# A minibinder against 4-carboxymuconolactone decarboxylase

The target was 4-carboxymuconolactone decarboxylase from Pseudomonadota, possibly a single domain of it, and the starting design was a helical minibinder of 93 residues. All structures and binding effects described here were computed, and none was measured.

Target sequence: MKIIETLDEKTIKLMKSFNNDILRRLEEDLYPIAPALVSRLVKNIYQDAYQREVLTIRERHIATISALVAMGGAERQLSFQSLAAYKLGFTRQDMEEILIQNSIFSGFTRAMNAAVIIDETWRKFQSGRDNEA

Starting design: SDAKKISEGDLEKYVKELQVLALKFMGLDDDDERRATHAQILETGAKIFSGATENELQVQAMAAVNYADSLDDLLAEMRDNAKVFLAEKAAAQ

This is the structural model for those sequences.
Amino acid sequence: MKIIETLDEKTIKLMKSFNNDILRRLEEDLYPIAPALVSRLVKNIYQDAYQREVLTIRERHIATISALVAMGGAERQLSFQSLAAYKLGFTRQDMEEILIQNSIFSGFTRAMNAAVIIDETWRKFQSGRDNEA
Amino acid sequence: SDAKKISEGDLEKYVKELQVLALKFMGLDDDDERRATHAQILETGAKIFSGATENELQVQAMAAVNYADSLDDLLAEMRDNAKVFLAEKAAAQ
Repeated sequence: MKIIETLDEKTIKLMKSFNNDILRRLEEDLYPIAPALVSRLVKNIYQDAYQREVLTIRERHIATISALVAMGGAERQLSFQSLAAYKLGFTRQDMEEILIQNSIFSGFTRAMNAAVIIDETWRKFQSGRDNEA
Repeated sequence: SDAKKISEGDLEKYVKELQVLALKFMGLDDDDERRATHAQILETGAKIFSGATENELQVQAMAAVNYADSLDDLLAEMRDNAKVFLAEKAAAQ
């Protein structure tokens, strides 16, 4: 059974607002090796947490990026979620504010390491629009 | 309350505006221009998705970014999404 067949339209649309290929990537890359983990990931993140309205999607994503910066060692997820942030409408100034916040509460080393990844994802985001005529 | 219907002509008008804005958004480098264009996408989307919250607009209007390369695909997607959205809003009354 494909992951998409287990999800309602609202969850699918939310996931695609983060990354248009997210369902394909999860189905091809993670589901064959960790199907229960992927099912729990989609349910908890996209079907539950990001559909809660006390925090807006933007506010919740600030918290997500901040946690990944502070944690360190989750560079693939920081890259994915930073790329999603730009698609969600975050500016480079928004991302720098998150880095500044973390430099104070998580340390400059964590913030500096994250800054490199965040800059790389901005260039990747712009490359996705590199087909302008 | 009454679900606000949109004419096919108005839908087509606003979807064409969304396409232009979505392509612009994806190509911009300047933070202020990107912030303004994002707000314009949400504002234009609000004319289609009557009564939407900020989160609902973020999902529904920004979907234009996924379909901006084909007006036909974007229009089909937005027509279907608006139909479902407005029906759900009316039922929640």

The binder's second helix lay along the target's stretch from Tyr86 to Asp94, presenting Asp31, Arg34, Arg35 and His38. Its third helix ran from the target's Thr56 and Ile57, past Leu88, to Lys16 and Asn20. At the flanks, the binder's first helix reached the target's Phe125, and its fourth met Lys13.

1. N55L changed the binder's Asn55, in the third helix, which rested against the target's Thr56 and Ile57 and hydrogen-bonded to the Ile57 backbone. Predicted affinity fell steeply. Leucine touched the target's Gln51 and Ile57 but made no hydrogen bond, suggesting that nonpolar contact was a poor substitute for a polar link to the main chain.

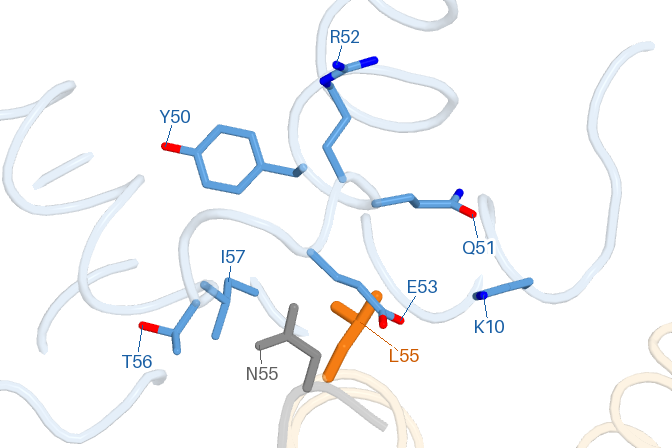
N55L near the target's Gln51, Thr56 and Ile57, with the old side chain gray, the new one orange and target residues blue. These views use one predicted model apiece and draw its polar contacts as dashes; the text goes by what most predictions agree on, which may be fewer bonds.

2. D31T replaced an aspartate in the second helix that touched the target's Thr91, hydrogen-bonded to the backbone of Arg92 and Gln93, and formed a salt bridge with Arg92. The modelled interface deteriorated badly. Threonine still touched Thr91 and bonded to Gln93, but it lost Arg92, and the binder's Asp29 also lost a hydrogen bond to that residue. A carboxylate probably suited these backbone NH groups better than a lone hydroxyl.

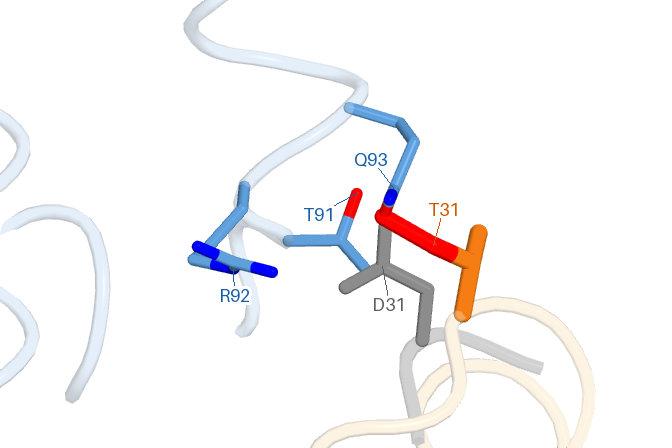
D31T beside the target's Thr91, Arg92 and Gln93.

3. N55D put an acid in place of the asparagine bonded to the backbone of the target's Ile57. This design came out far behind in the prediction. Aspartate kept that bond and the contacts with Thr56 and Ile57, but the binder shifted, and its Arg34 lost a bond to the target's Tyr86. The shape was nearly unchanged, so the likely difficulty was negative charge near the target's Glu53.

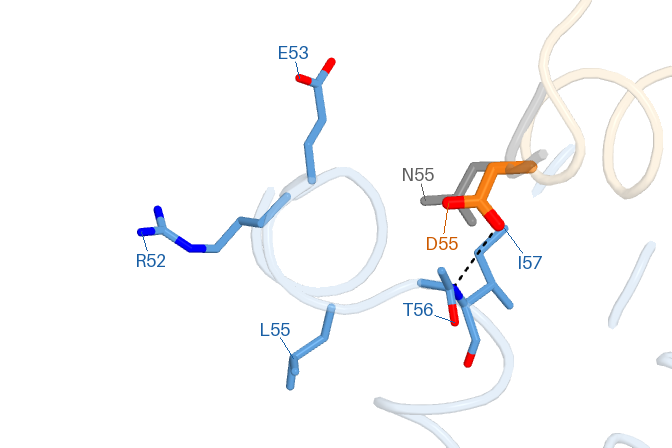
N55D with the target's Glu53, Thr56 and Ile57.

4. Q58M altered a third-helix glutamine that lay against the target's Ile57 and Leu88 and hydrogen-bonded to the Leu88 backbone. The modelled interaction became much weaker, and the binder could not be placed reliably. Methionine has similar reach but no amide, so the polar tip may have been what mattered.

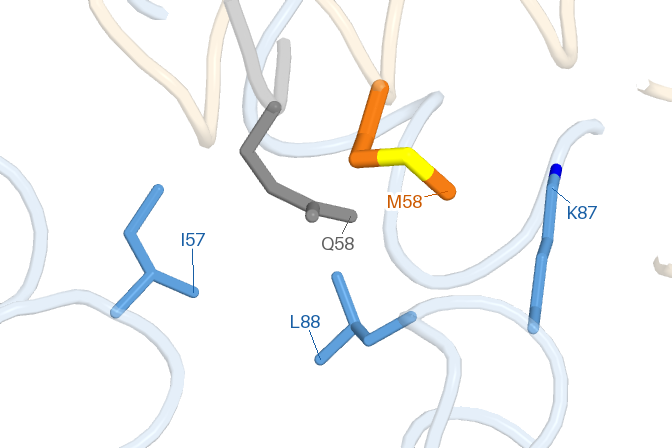
Q58M laid onto the earlier design's pose, near the target's Ile57, Lys87 and Leu88.

5. R35H exchanged a second-helix arginine that hydrogen-bonded to the target's Thr91 and paired with Asp94. The result was a poorer predicted binder. Histidine only grazed Thr91; being shorter and mostly uncharged, it presumably could not maintain the salt bridge.

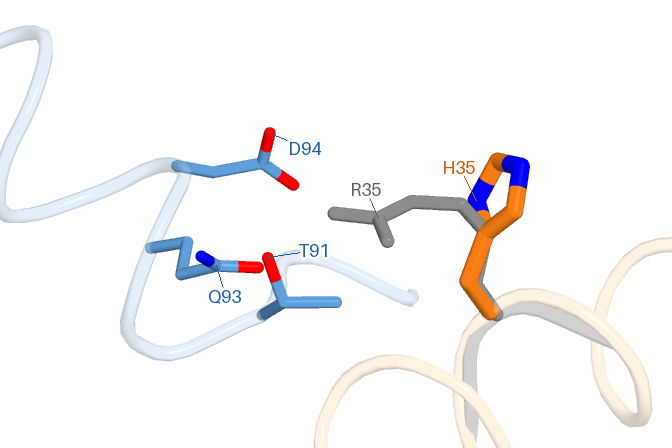
R35H facing the target's Thr91, Gln93 and Asp94.

6. A63I enlarged a third-helix alanine that had no lasting contact with the target. The modelled interface improved, and this became the best design so far. Isoleucine reached the target's Ser17, as did the binder's neighboring Met62, while the binder's Phe25 and His38 gained contacts with the target's Phe125 and Leu88. Filling the gap apparently gave a snugger fit, outweighing losses such as the salt bridge from the binder's Asp31.

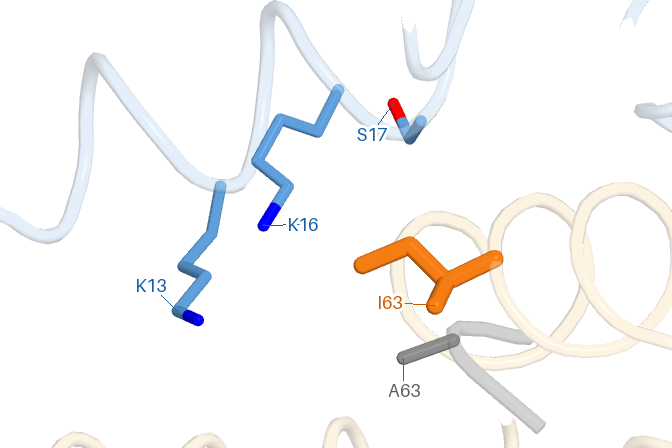
A63I opposite the target's Lys13, Lys16 and Ser17.

7. R34Y, made with Ile63 in place, changed a second-helix arginine that touched the target's Trp122 and hydrogen-bonded to the backbone of Tyr86 and Phe90. Predicted affinity stayed about level, and the replacement was not kept. Tyrosine retained the Tyr86 bond and lay against the target's Gly89, Phe90, Thr91, Trp122 and Phe125. The wider contact may have just offset the loss of the Phe90 bond and the charge.

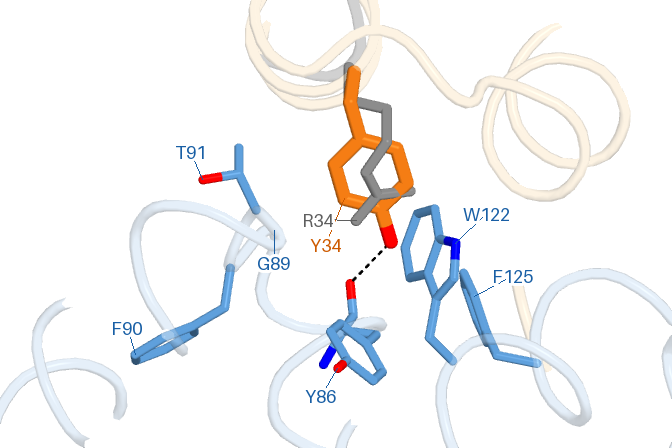
R34Y among the target's Tyr86, Phe90, Trp122 and Phe125.

8. R34F substituted phenylalanine for the same arginine, with its Trp122 contact and its bonds to the target's backbone. This design came out ahead in the prediction and became the best design so far, carrying Ile63 and Phe34. The ring touched the same patch as tyrosine had, without hydrogen bonding. An aromatic group plausibly suited these aromatic neighbors, but the contacts did not explain its advantage over tyrosine. Perhaps burying a hydroxyl cost more than its bond returned.

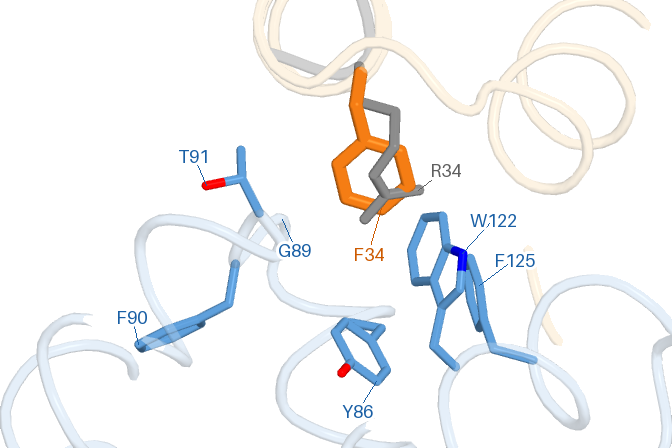
R34F with the target's Gly89, Phe90, Thr91, Trp122 and Phe125.

9. Y67A trimmed a third-helix tyrosine that leaned on the target's Asn20. The modelled interaction was essentially unchanged, and Tyr67 was retained. Alanine made no persistent contact, and the salt bridge from the binder's Glu77 to the target's Lys16 disappeared. Both interactions therefore seemed dispensable.

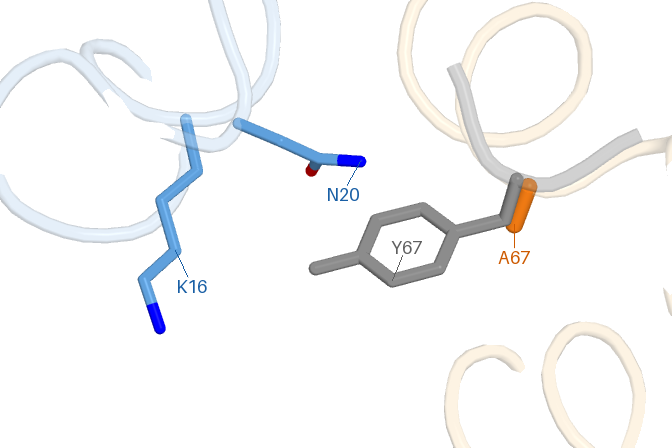
Y67A near the target's Lys16 and Asn20.

10. N55L was now made alongside Ile63 and Phe34, where Asn55 still touched the target's Ile57 and bonded to its backbone. The design was a far poorer predicted binder, with no dependable docking arrangement. The gains elsewhere evidently could not compensate for losing the amide.

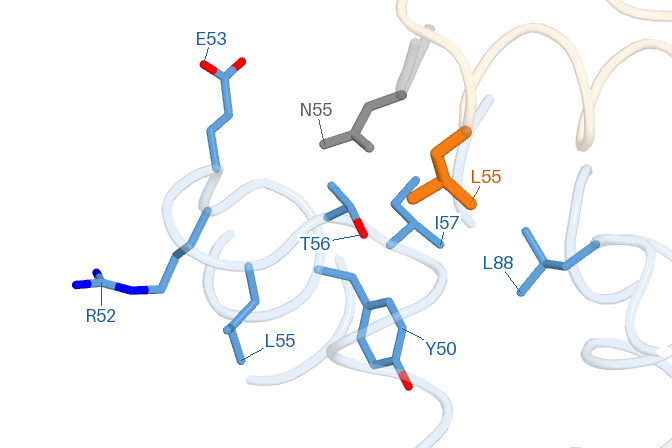
N55L laid onto the earlier design's pose, beside the target's Glu53, Thr56 and Ile57.

11. E88R reversed the charge of a glutamate in the binder's fourth helix that only brushed the target's Glu9 and Lys10. Predicted affinity dropped sharply, and the binder's position became uncertain. Such faint contacts did not explain so large an effect, although repulsion from the target's Lys10 and Lys13 was one possibility.

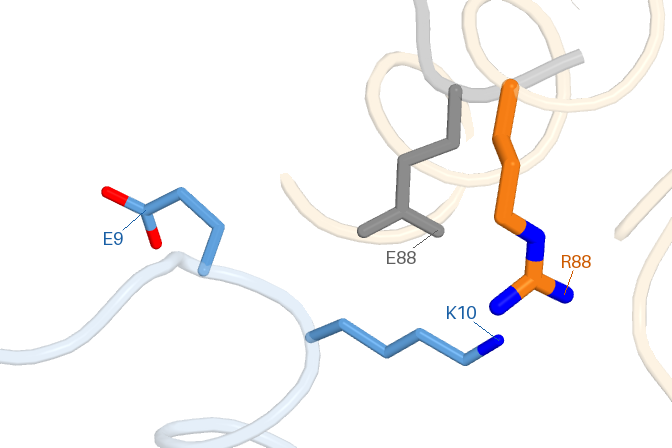
E88R laid onto the earlier design's pose, near the target's Glu9 and Lys10.

12. Q58G removed the side chain of the binder's Gln58, which in the best design so far rested on the target's Arg58 and Leu88. The modelled interface deteriorated severely. Glycine held no contact with the target, and the binder's Asp29 lost its side-chain bond to the target's Gln126. The replacement probably left a hollow and may also have loosened the helix.

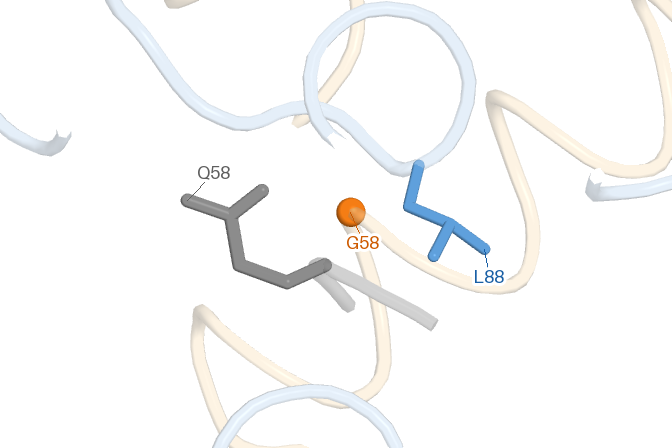
Q58G at the target's Leu88, with the old binder laid onto the new pose.

13. D31E lengthened the aspartate that now touched the target's Thr91 and bonded to the Gln93 backbone. The design came out about even in the prediction and was not carried forward. Glutamate hydrogen-bonded to Thr91 and to the backbone of Arg92 and Gln93, while the binder's Val65 lost touch with the target's Phe125. Set beside D31T, this suggested that the carboxylate mattered more than its exact reach.

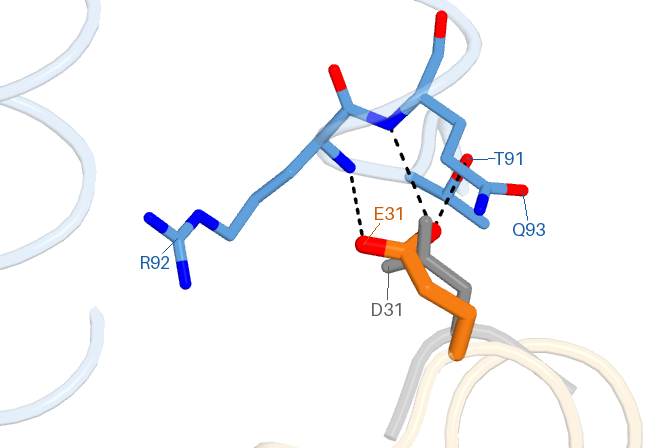
D31E alongside the target's Thr91, Arg92 and Gln93.

14. Y67V placed valine where the binder's tyrosine met the target's Asn20. The modelled interaction weakened greatly. Valine lost the same contacts as alanine had, but in addition the binder's Asn66 lost its bond to the backbone of the target's Ser17 and its close fit against Lys87. Since alanine was tolerated, the likelier cause was valine's branching next to the backbone, which may have disturbed the helix around Asn66.

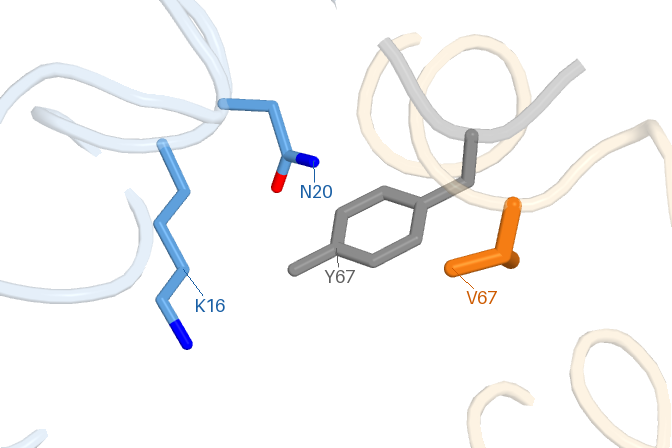
Y67V opposite the target's Lys16 and Asn20.

15. H38V replaced a second-helix histidine that sat on the target's Leu88 and Gly89 and hydrogen-bonded to the Leu88 backbone. The design fell far behind in the prediction, and no binding mode could be assigned with confidence. Valine is shorter and has no side-chain donor, so it probably could neither cover this turn nor bond to it.

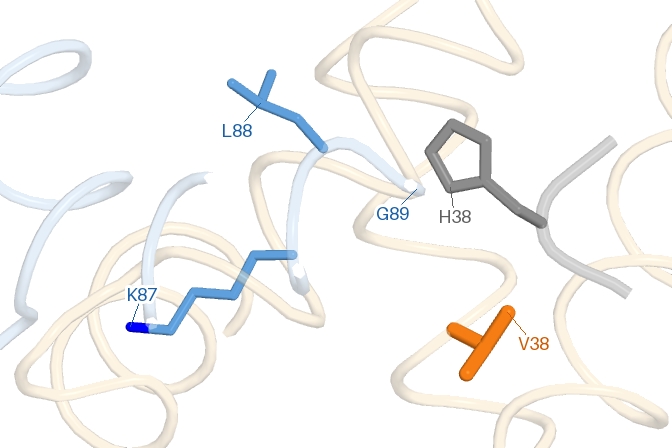
H38V laid onto the earlier design's pose, by the target's Lys87, Leu88 and Gly89.

16. Q58L substituted leucine for the binder's glutamine against the target's Arg58 and Leu88. It gave a much poorer predicted binder, whose placement was unresolved. Together with methionine and glycine, this implied that the site needed both bulk and polarity. The reason remained uncertain, because Gln58 showed no hydrogen bond in the best design so far.

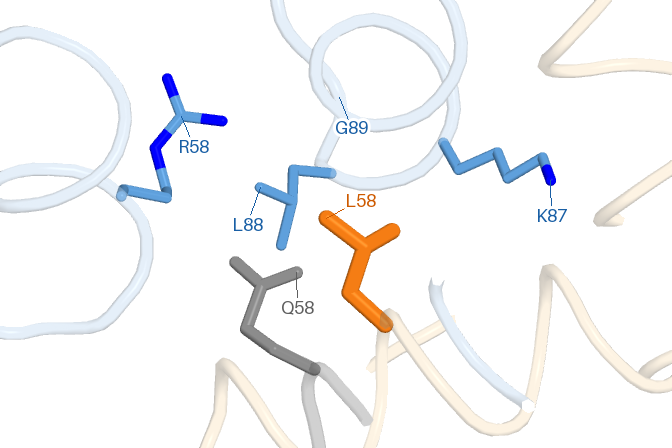
Q58L laid onto the earlier design's pose, near the target's Arg58, Lys87 and Leu88.

17. V59L enlarged a third-helix valine that touched the target's Leu14. Predicted affinity hardly moved, and valine stayed. Leucine kept that contact and also reached the target's Ser17 and Ile57. The site seemed to have room for either hydrophobic side chain, with no benefit from the extra contact.

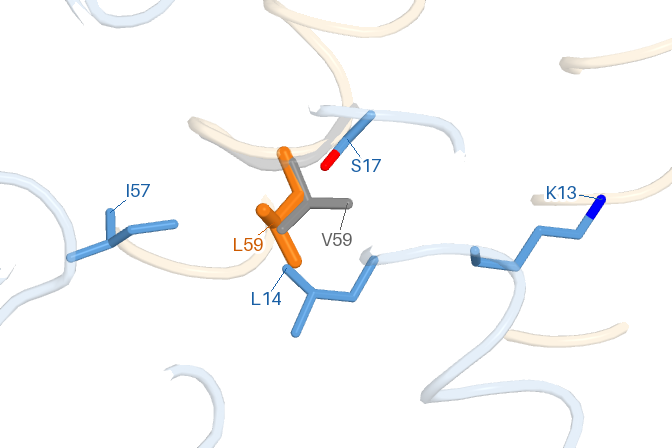
V59L among the target's Lys13, Leu14, Ser17 and Ile57.

18. N55V put a small branched residue in place of the asparagine bonded to the backbone of the target's Ile57. The modelled interface deteriorated drastically, leaving no trustworthy picture of the complex. Valine, like leucine, could not supply the hydrogen bond, while aspartate had supplied it with an added charge. A neutral amide thus appeared to be what this position required.

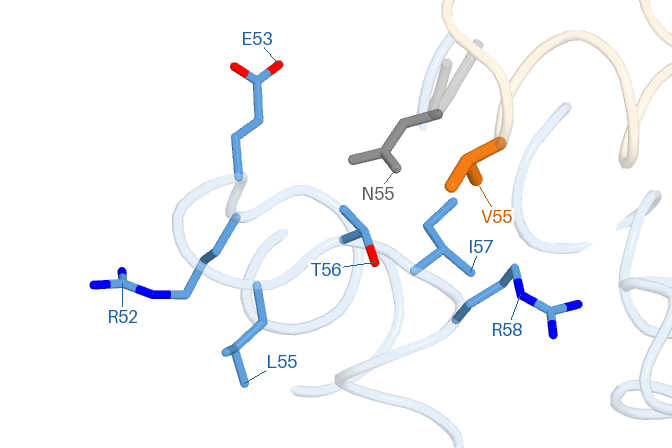
N55V laid onto the earlier design's pose, next to the target's Glu53, Thr56 and Ile57.

The best design overall combined A63I and R34F. It was a better predicted binder than the starting design, and its interface was modelled with confidence.

Final design: SDAKKISEGDLEKYVKELQVLALKFMGLDDDDEFRATHAQILETGAKIFSGATENELQVQAMIAVNYADSLDDLLAEMRDNAKVFLAEKAAAQ

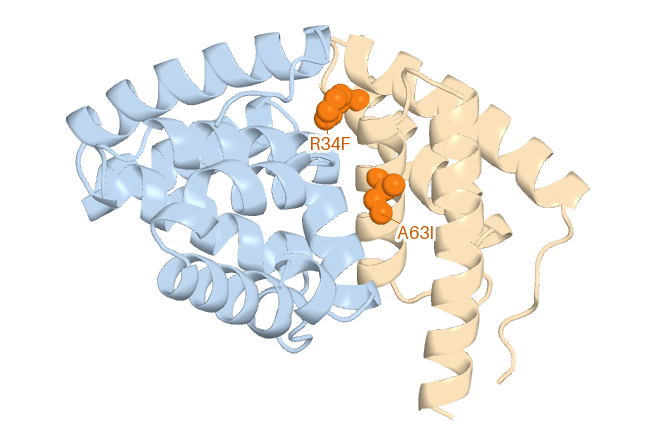
The whole final complex, with the target pale blue, the binder pale orange and the side chains that differ from the start as orange spheres.

For this target, the predictions favored keeping the binder's polar anchors: Asn55 at the backbone of the target's Ile57, Gln58 and His38 at Leu88, a carboxylate at position 31 beside Arg92 and Gln93, and Arg35 opposite Asp94. They favored nonpolar side chains at two other sites, with Phe34 against the target's Phe90, Trp122 and Phe125, and Ile63 against Ser17. Binder position 59 accepted valine or leucine, and position 67 tyrosine or alanine. The predictions argued against nonpolar replacements at binder positions 38, 55 and 58, and against an acid at 55, threonine at 31, histidine at 35, valine at 67 and arginine at 88.